Side-chain swaps in a nanobody against a ThiS family protein

The target was a ThiS family protein from Pelotomaculum: MGSEPASPITVKFKSYVTPSEHVEGFESGKEFPLKLRAAITLEELVQQLFSKNRNHIGFKVVNGKVVKDKVLSDGDLIEIYRLMGGG

The starting nanobody, numbered sequentially along its chain, was: QVQLVESGGGSVQAGGSLRLSCAASGSIYMIFYMAWFRQAPGKGREGVAVIGGGTVYADAVKGRFTISQDNAKNTLYLQMNSLKPEDTAMYYCAATTSDDPGARWYDPGNWDYWGQGTQVTVSS

Modelled complex:
């Protein structure tokens, strides 16, 4: 009985890279709740938030583990880190 | 602010196929659900299909239409196969930032953003 779509999720989002999109509640390095559609992946979120500066992202962490991608779940802790700079 | 632009409409004979597209732009990370609606002349706008972590279809199109999305391109699709004259309508892309279109997804009043529509005409 797939009579209704899945409910949105809320993740805990923290990023040291400033999104190129305006994100209500964002402050660099501070965790905040971000409500998202069900079944969104980390890569989709990154593409939507960092559309013009994705190349500033070094690595991504979900629930303490570095990942390439993940289908996000309610309550996931997401941390975005900047590239370790070659200066 | 979310903008939606439909394309892909046209005229086909019964039994034919069309694929509709809806390009989304703006603050799209805020969208929880997207849907297709349609409106035939003299009728109300009715829900066709919704996507958001799963899919739901109106009974009239189940098995013939497929809703999908390409999130890399921020584009919603409606693949329409085995088209019938009854499918003739203006088709609209819709999106909502509300977390509760649930069981009432087919109600146009639950949707915040709409495209301009694209016409589908199916001749017998």
């Amino acid at each position: 009985m797939g009579s209704e779509p899945a409910s949105p999720i809320t993740v805990k989002f923290k990023s040291y890279v400033t999104p190129s999109e305006h994100v209500e509640g964002f402050e660099s390095g501070k965790e905040f709740p971000l409500k998202l559609r069900a079944a969104i992946t980390l890569e989709e979120l990154v593409q939507q938030l960092f559309s013009k500066n994705r190349n500033h992202i070094g690595f991504k962490v979900v629930n303490g583990k570095v990942v390439k991608d993940k289908v996000l779940s309610d309550g996931d802790l997401i941390e975005i880190y900047r590239l370790m700079g070659g200066g | 602010q979310v903008q939606l632009v439909e394309s892909g409409g046209g005229s086909v004979q019964a039994g034919g196929s069309l694929r509709l597209s809806c390009a989304a732009s703006g603050s799209i990370y805020m969208i929880f659900y997207m849907a297709w609606f349609r409106q035939a002349p003299g009728k109300g706008r009715e829900g066709v299909a919704v996507i958001g972590g799963g899919t739901v279809y109106a009974d009239a199109v189940k098995g013939r239409f497929t809703i999908s999305q390409d999130n890399a391109k921020n584009t919603l699709y409606l693949q329409m196969n085995s088209l019938k004259p009854e499918d003739t309508a203006m088709y609209y892309c819709a999106a909502t930032t509300s977390d509760d279109p649930g069981a009432r997804w087919y109600d146009p009043g639950n949707w915040d953003y709409w495209g301009q529509g694209t016409q589908v005409t199916v001749s017998s």

All structures and outcomes here come from computation, and no affinity was measured.

The first step was G52->F in the binder's CDR2, and predicted affinity moved downward. G52 had formed a backbone-to-backbone hydrogen bond with the target's A6, whereas the variant could not be placed reliably. Such a bond brings two main chains close together, possibly leaving no room for a phenyl ring.

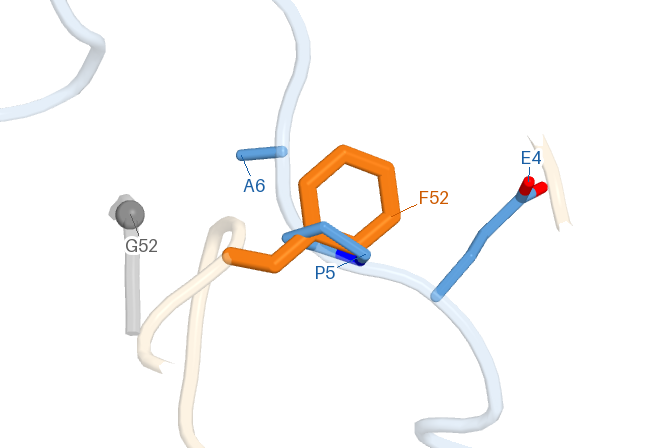
G52->F laid onto the earlier pose near target E4, P5 and A6, with the old side chain gray, the new one orange and target residues blue. Dashes in these pictures mark polar contacts in a single prediction; the text counts only contacts that most of the models share.

With F32->T/G52->M, predicted binding went down. F32, in CDR1, had rested against the target's P8, K35, L36 and R37. Threonine offers less nonpolar surface, while methionine again added bulk at 52. No dependable pose emerged, and either swap could have been responsible.

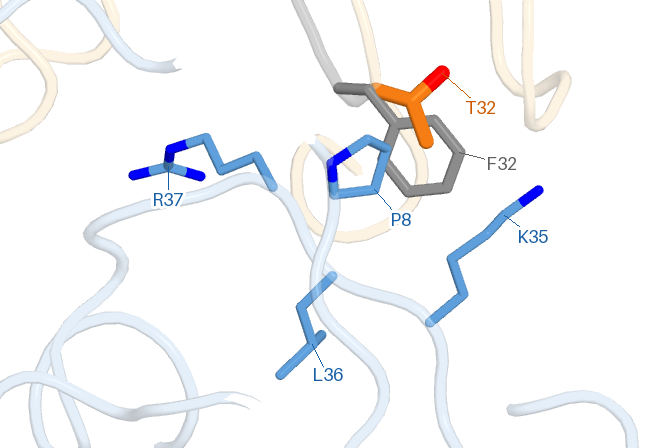
F32->T with target P8, K35, L36 and R37.

Predicted binding after D99->Y, in CDR3, was better than that of the parent sequence, the best design so far. D99 had packed against target P8 and formed a salt bridge with K35. Tyrosine gave up the bridge but kept P8, and added packing and a hydrogen bond with S7. Elsewhere, the binder's F32 lost touch with target R37. Aromatic rings sit well against proline, and the broader contact probably outweighed the lost charge pair. Y99 was carried forward.

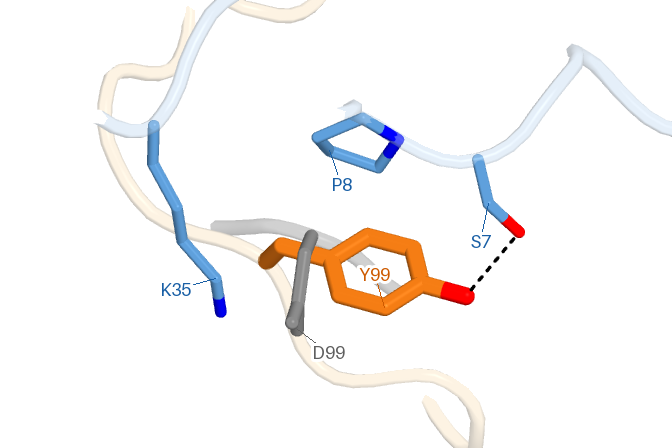
D99->Y with target S7, P8 and K35.

Under G52->E/V56->I, predicted affinity fell sharply. V56, also in CDR2, had lain against the target's S3, E4 and P5. Isoleucine adds only one carbon, whereas glutamate brings both bulk and charge to the site of the A6 backbone bond. The pose became uncertain, and this step alone could not separate the two effects.

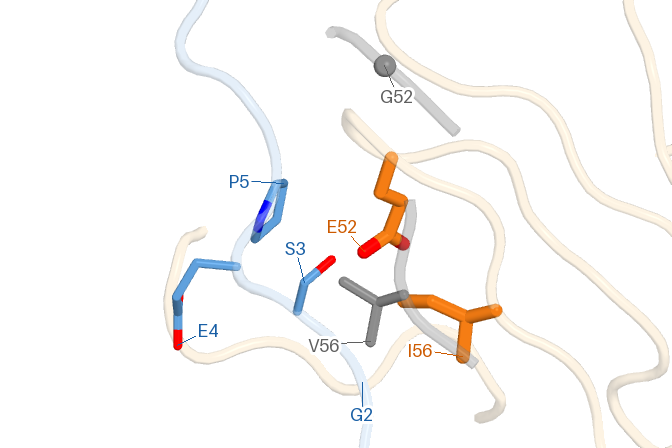
G52->E/V56->I with target G2, S3, E4 and P5.

When G53->L was made in CDR2, predicted binding went down steeply. G53 had only grazed the target's A6 and A38, so it might have looked like a gap worth filling. Yet the leucine variant had no trustworthy pose, suggesting that the space was tight or that the loop needed glycine's flexibility.

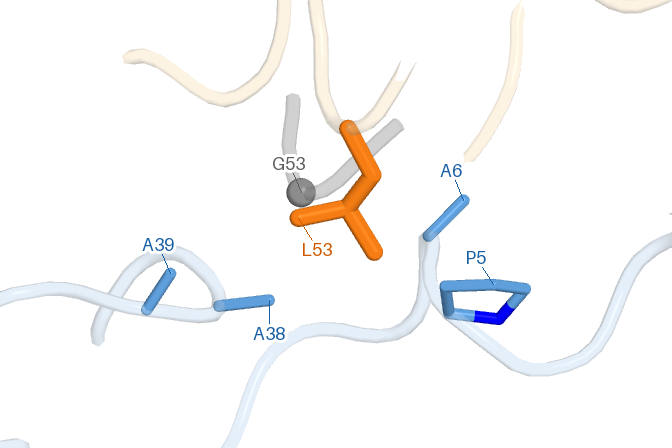
G53->L with target P5, A6, A38 and A39.

Modelled binding after Y99->R was far worse than that of the parent sequence. Tyrosine had engaged target S7 and P8, and with arginine the binder no longer settled convincingly. Arginine lacks the ring and would bring a positive charge near the target's K35, which may explain why it fared poorly where both aspartate and tyrosine had been accepted.

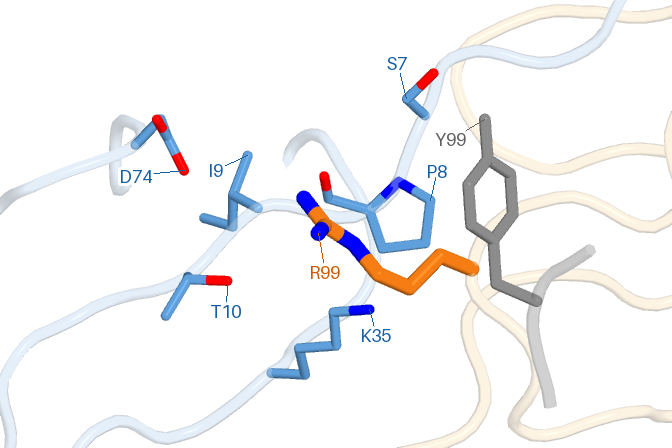
Y99->R laid onto the earlier pose near target S7, P8, I9, T10, K35 and D74.

Under Y33->Q/V50->Y, predicted affinity dropped a long way. Y33, in CDR1, had packed against target P5 and P8 and hydrogen-bonded to the A6 backbone, while V50, in CDR2, also touched P5. The variant gave no reliable pose. A polar amide at 33 may have suited the prolines poorly, or a ring at 50 may have crowded P5; neither was tested alone.

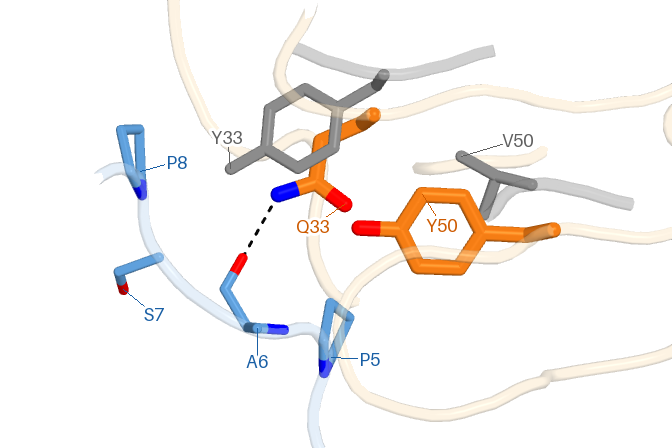
Y33->Q/V50->Y with target P5, A6, S7 and P8.

Making G53->N sent predicted binding far down. Glycine's light touch on target A6 and A38 again gave way to an uncertain pose. Since polar asparagine fared as poorly as nonpolar leucine, the trouble was probably having a side chain of this size at all.

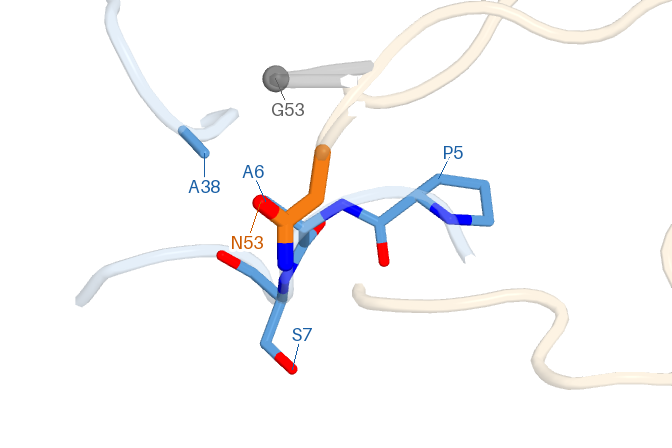
G53->N laid onto the earlier pose near target P5, A6, S7 and A38.

After I31->E, in CDR1, predicted binding was much weaker than the parent sequence's. I31 had just brushed the target's R37, a seemingly natural partner for glutamate, but no credible pose was found to support a salt bridge. So faint a contact does not explain the loss; isoleucine may have helped hold the loop in shape.

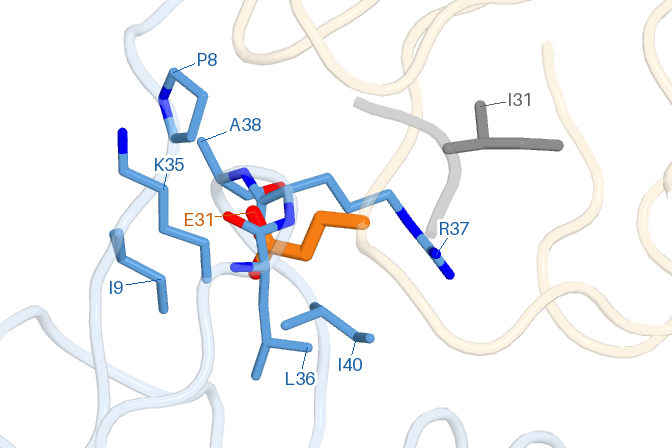
I31->E laid onto the earlier pose near target P8, I9, K35, L36, R37, A38 and I40.

Under G52->E alone, predicted affinity moved sharply downward. The parent sequence's backbone bond to target A6 was replaced by another unresolved pose. Glutamate was therefore enough to cause a loss like that seen with G52->E/V56->I, leaving the effect of isoleucine at 56 unknown.

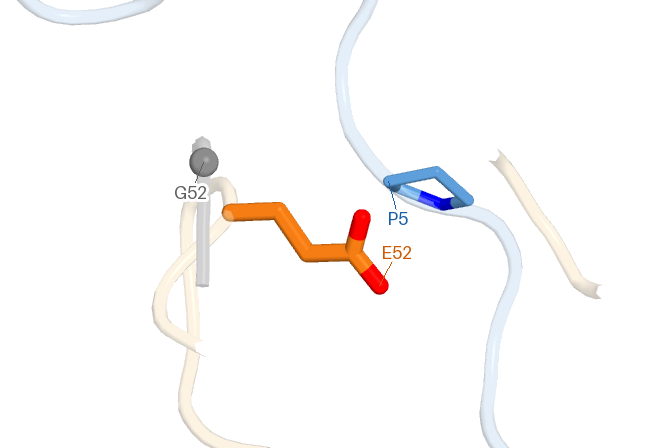
G52->E with target P5.

With G52->I, predicted binding also went far down, and the binder could not be positioned with confidence. Aromatic, acidic and branched nonpolar residues had now each lost on their own here. The likeliest reading was that the close approach to target A6 depended on glycine's small size or the backbone angles it allows.

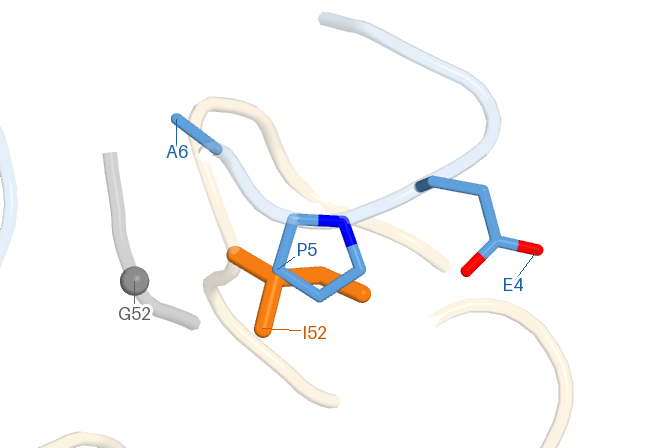
G52->I laid onto the earlier pose near target E4, P5 and A6.

Predicted binding after F32->L/Y33->L was better than that of the parent sequence. L32 kept phenylalanine's contacts with target P8, K35 and L36. L33 kept P5 but lost P8 and the hydrogen bond to A6. In CDR3, the binder's Y99 let go of target S7, and both it and W105 now packed against P5. The smaller leucines may have let these rings close around the proline while keeping the patch nonpolar. Neither swap could be credited alone, and both were carried forward.

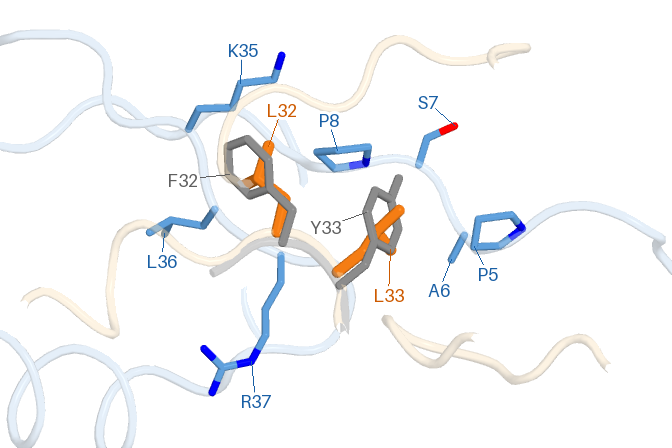
F32->L/Y33->L with target P5, A6, S7, P8, K35, L36 and R37.

Under A103->G, in CDR3, predicted affinity declined. Neither residue made a lasting contact with the target, but the binder's Y99 lost its packing on target P5 and P8, while D100 moved against P8. Glycine may have loosened the loop that held the tyrosine in place, showing how a residue can matter without touching the target.

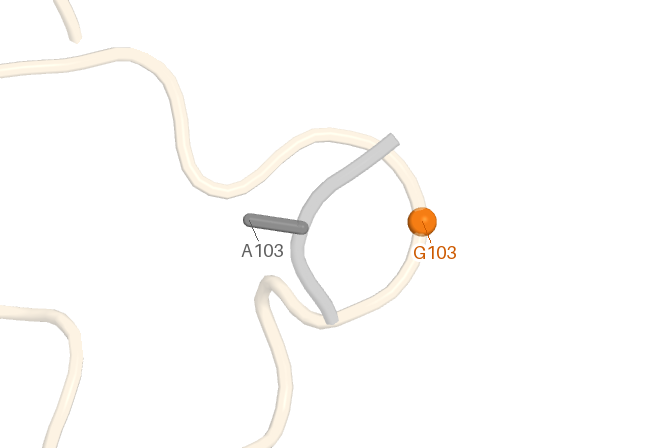
A103->G, with the old binder laid onto the new pose and no target residue close enough to draw.

When T55->R/V56->T was made in CDR2, predicted binding went down. Position 55 had no stable target contact before or after. V56 had covered target S3, E4 and P5, but threonine retained only S3, and the binder's Y99 also lost P5. Trading a methyl group for a hydroxyl plausibly weakened this packing, although an indirect effect of arginine could not be excluded.

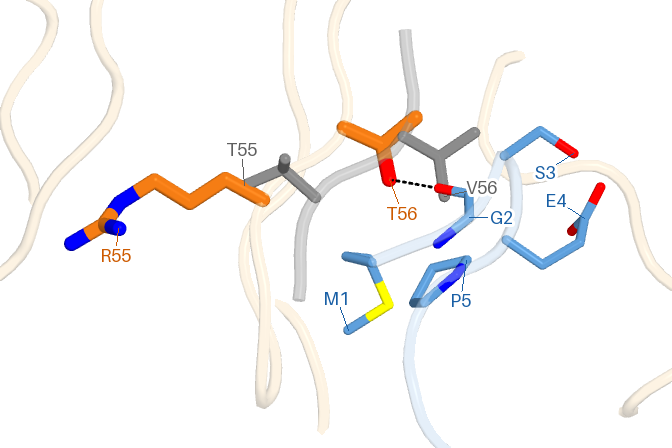
T55->R/V56->T with target M1, G2, S3, E4 and P5.

Modelled binding after D100->E, in CDR3, surpassed that of the parent sequence. Aspartate had made no persistent target contact, whereas glutamate formed a salt bridge with the target's K35. One extra methylene apparently gave the same charge enough reach. This restored the charge pairing given up at position 99 while keeping the tyrosine, and E100 was carried forward.

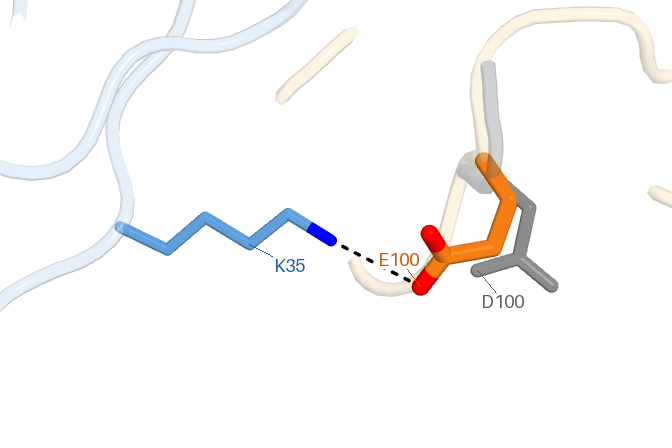
D100->E with target K35.

Under V56->T/A103->G, predicted affinity moved downward. V56 by now touched target G2, S3, E4 and P5, and threonine again held only S3. Position 103 remained without a steady contact. The repeated loss of packing argued for valine, but A103->G had already been unfavorable alone, so threonine's share remained uncertain.

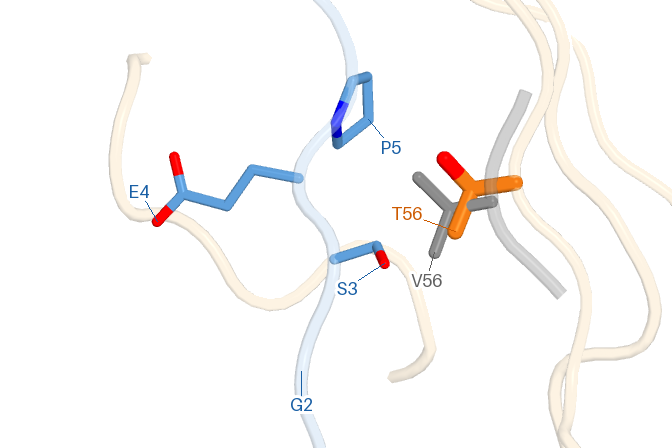
V56->T with target G2, S3, E4 and P5.

With G26->K/Y29->F in CDR1, predicted binding went down heavily. G26 had barely reached target E21, while Y29 had packed against V23, L34 and L49 and hydrogen-bonded to the H22 backbone. The variant had no dependable pose. Phenylalanine lacks the hydroxyl that could supply such a bond, and lysine may have strained the loop, but the two were not separated.

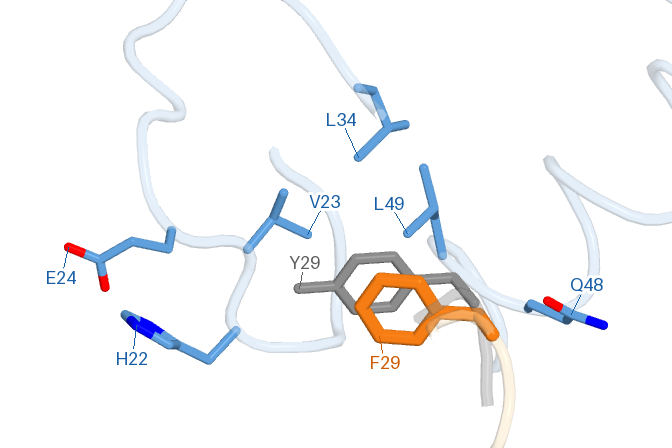
Y29->F with target H22, V23, E24, L34, Q48 and L49.

The best design overall combined F32->L/Y33->L/D99->Y/D100->E. Its predicted binding was far better than the starting nanobody's, with moderate confidence in the modelled interface.

Its sequence was: QVQLVESGGGSVQAGGSLRLSCAASGSIYMILLMAWFRQAPGKGREGVAVIGGGTVYADAVKGRFTISQDNAKNTLYLQMNSLKPEDTAMYYCAATTSYEPGARWYDPGNWDYWGQGTQVTVSS

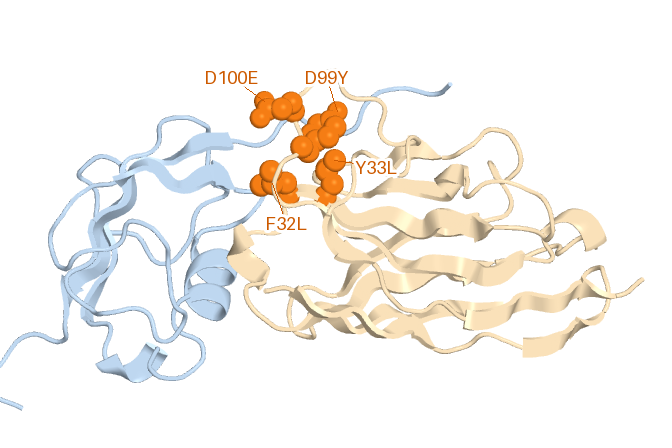
The whole final complex, with the target pale blue, the binder pale orange and side chains that differ from the start as orange spheres.

Against this target, the predictions favored nonpolar packing around the two prolines near its N-terminus. The binder's L33, V50, V56, Y99 and W105 gathered around target P5, while L32 and Y99 covered P8. Leucines at 32 and 33 together did better than the original rings, and an aromatic residue did best at 99. Target K35 was well served by an acid with glutamate's reach at 100, alongside a backbone hydrogen bond from Y99. Elsewhere, the binder's Y29 combined a ring against target V23, L34 and L49 with a hydrogen bond to H22. Binder I28 against target Q48 and framework N71 hydrogen-bonded to target E44 completed the interface, though neither was varied.

The predictions also favored keeping glycine at binder positions 52 and 53, isoleucine at 31 and alanine at 103. They argued against added bulk at those glycines, an acid at 31, arginine at 99 and a more flexible residue at 103. Less firmly, since these swaps came only in pairs, they discouraged polar residues at 32, 33 and 56, a large ring at 50, and loss of G26 or the Y29 hydroxyl.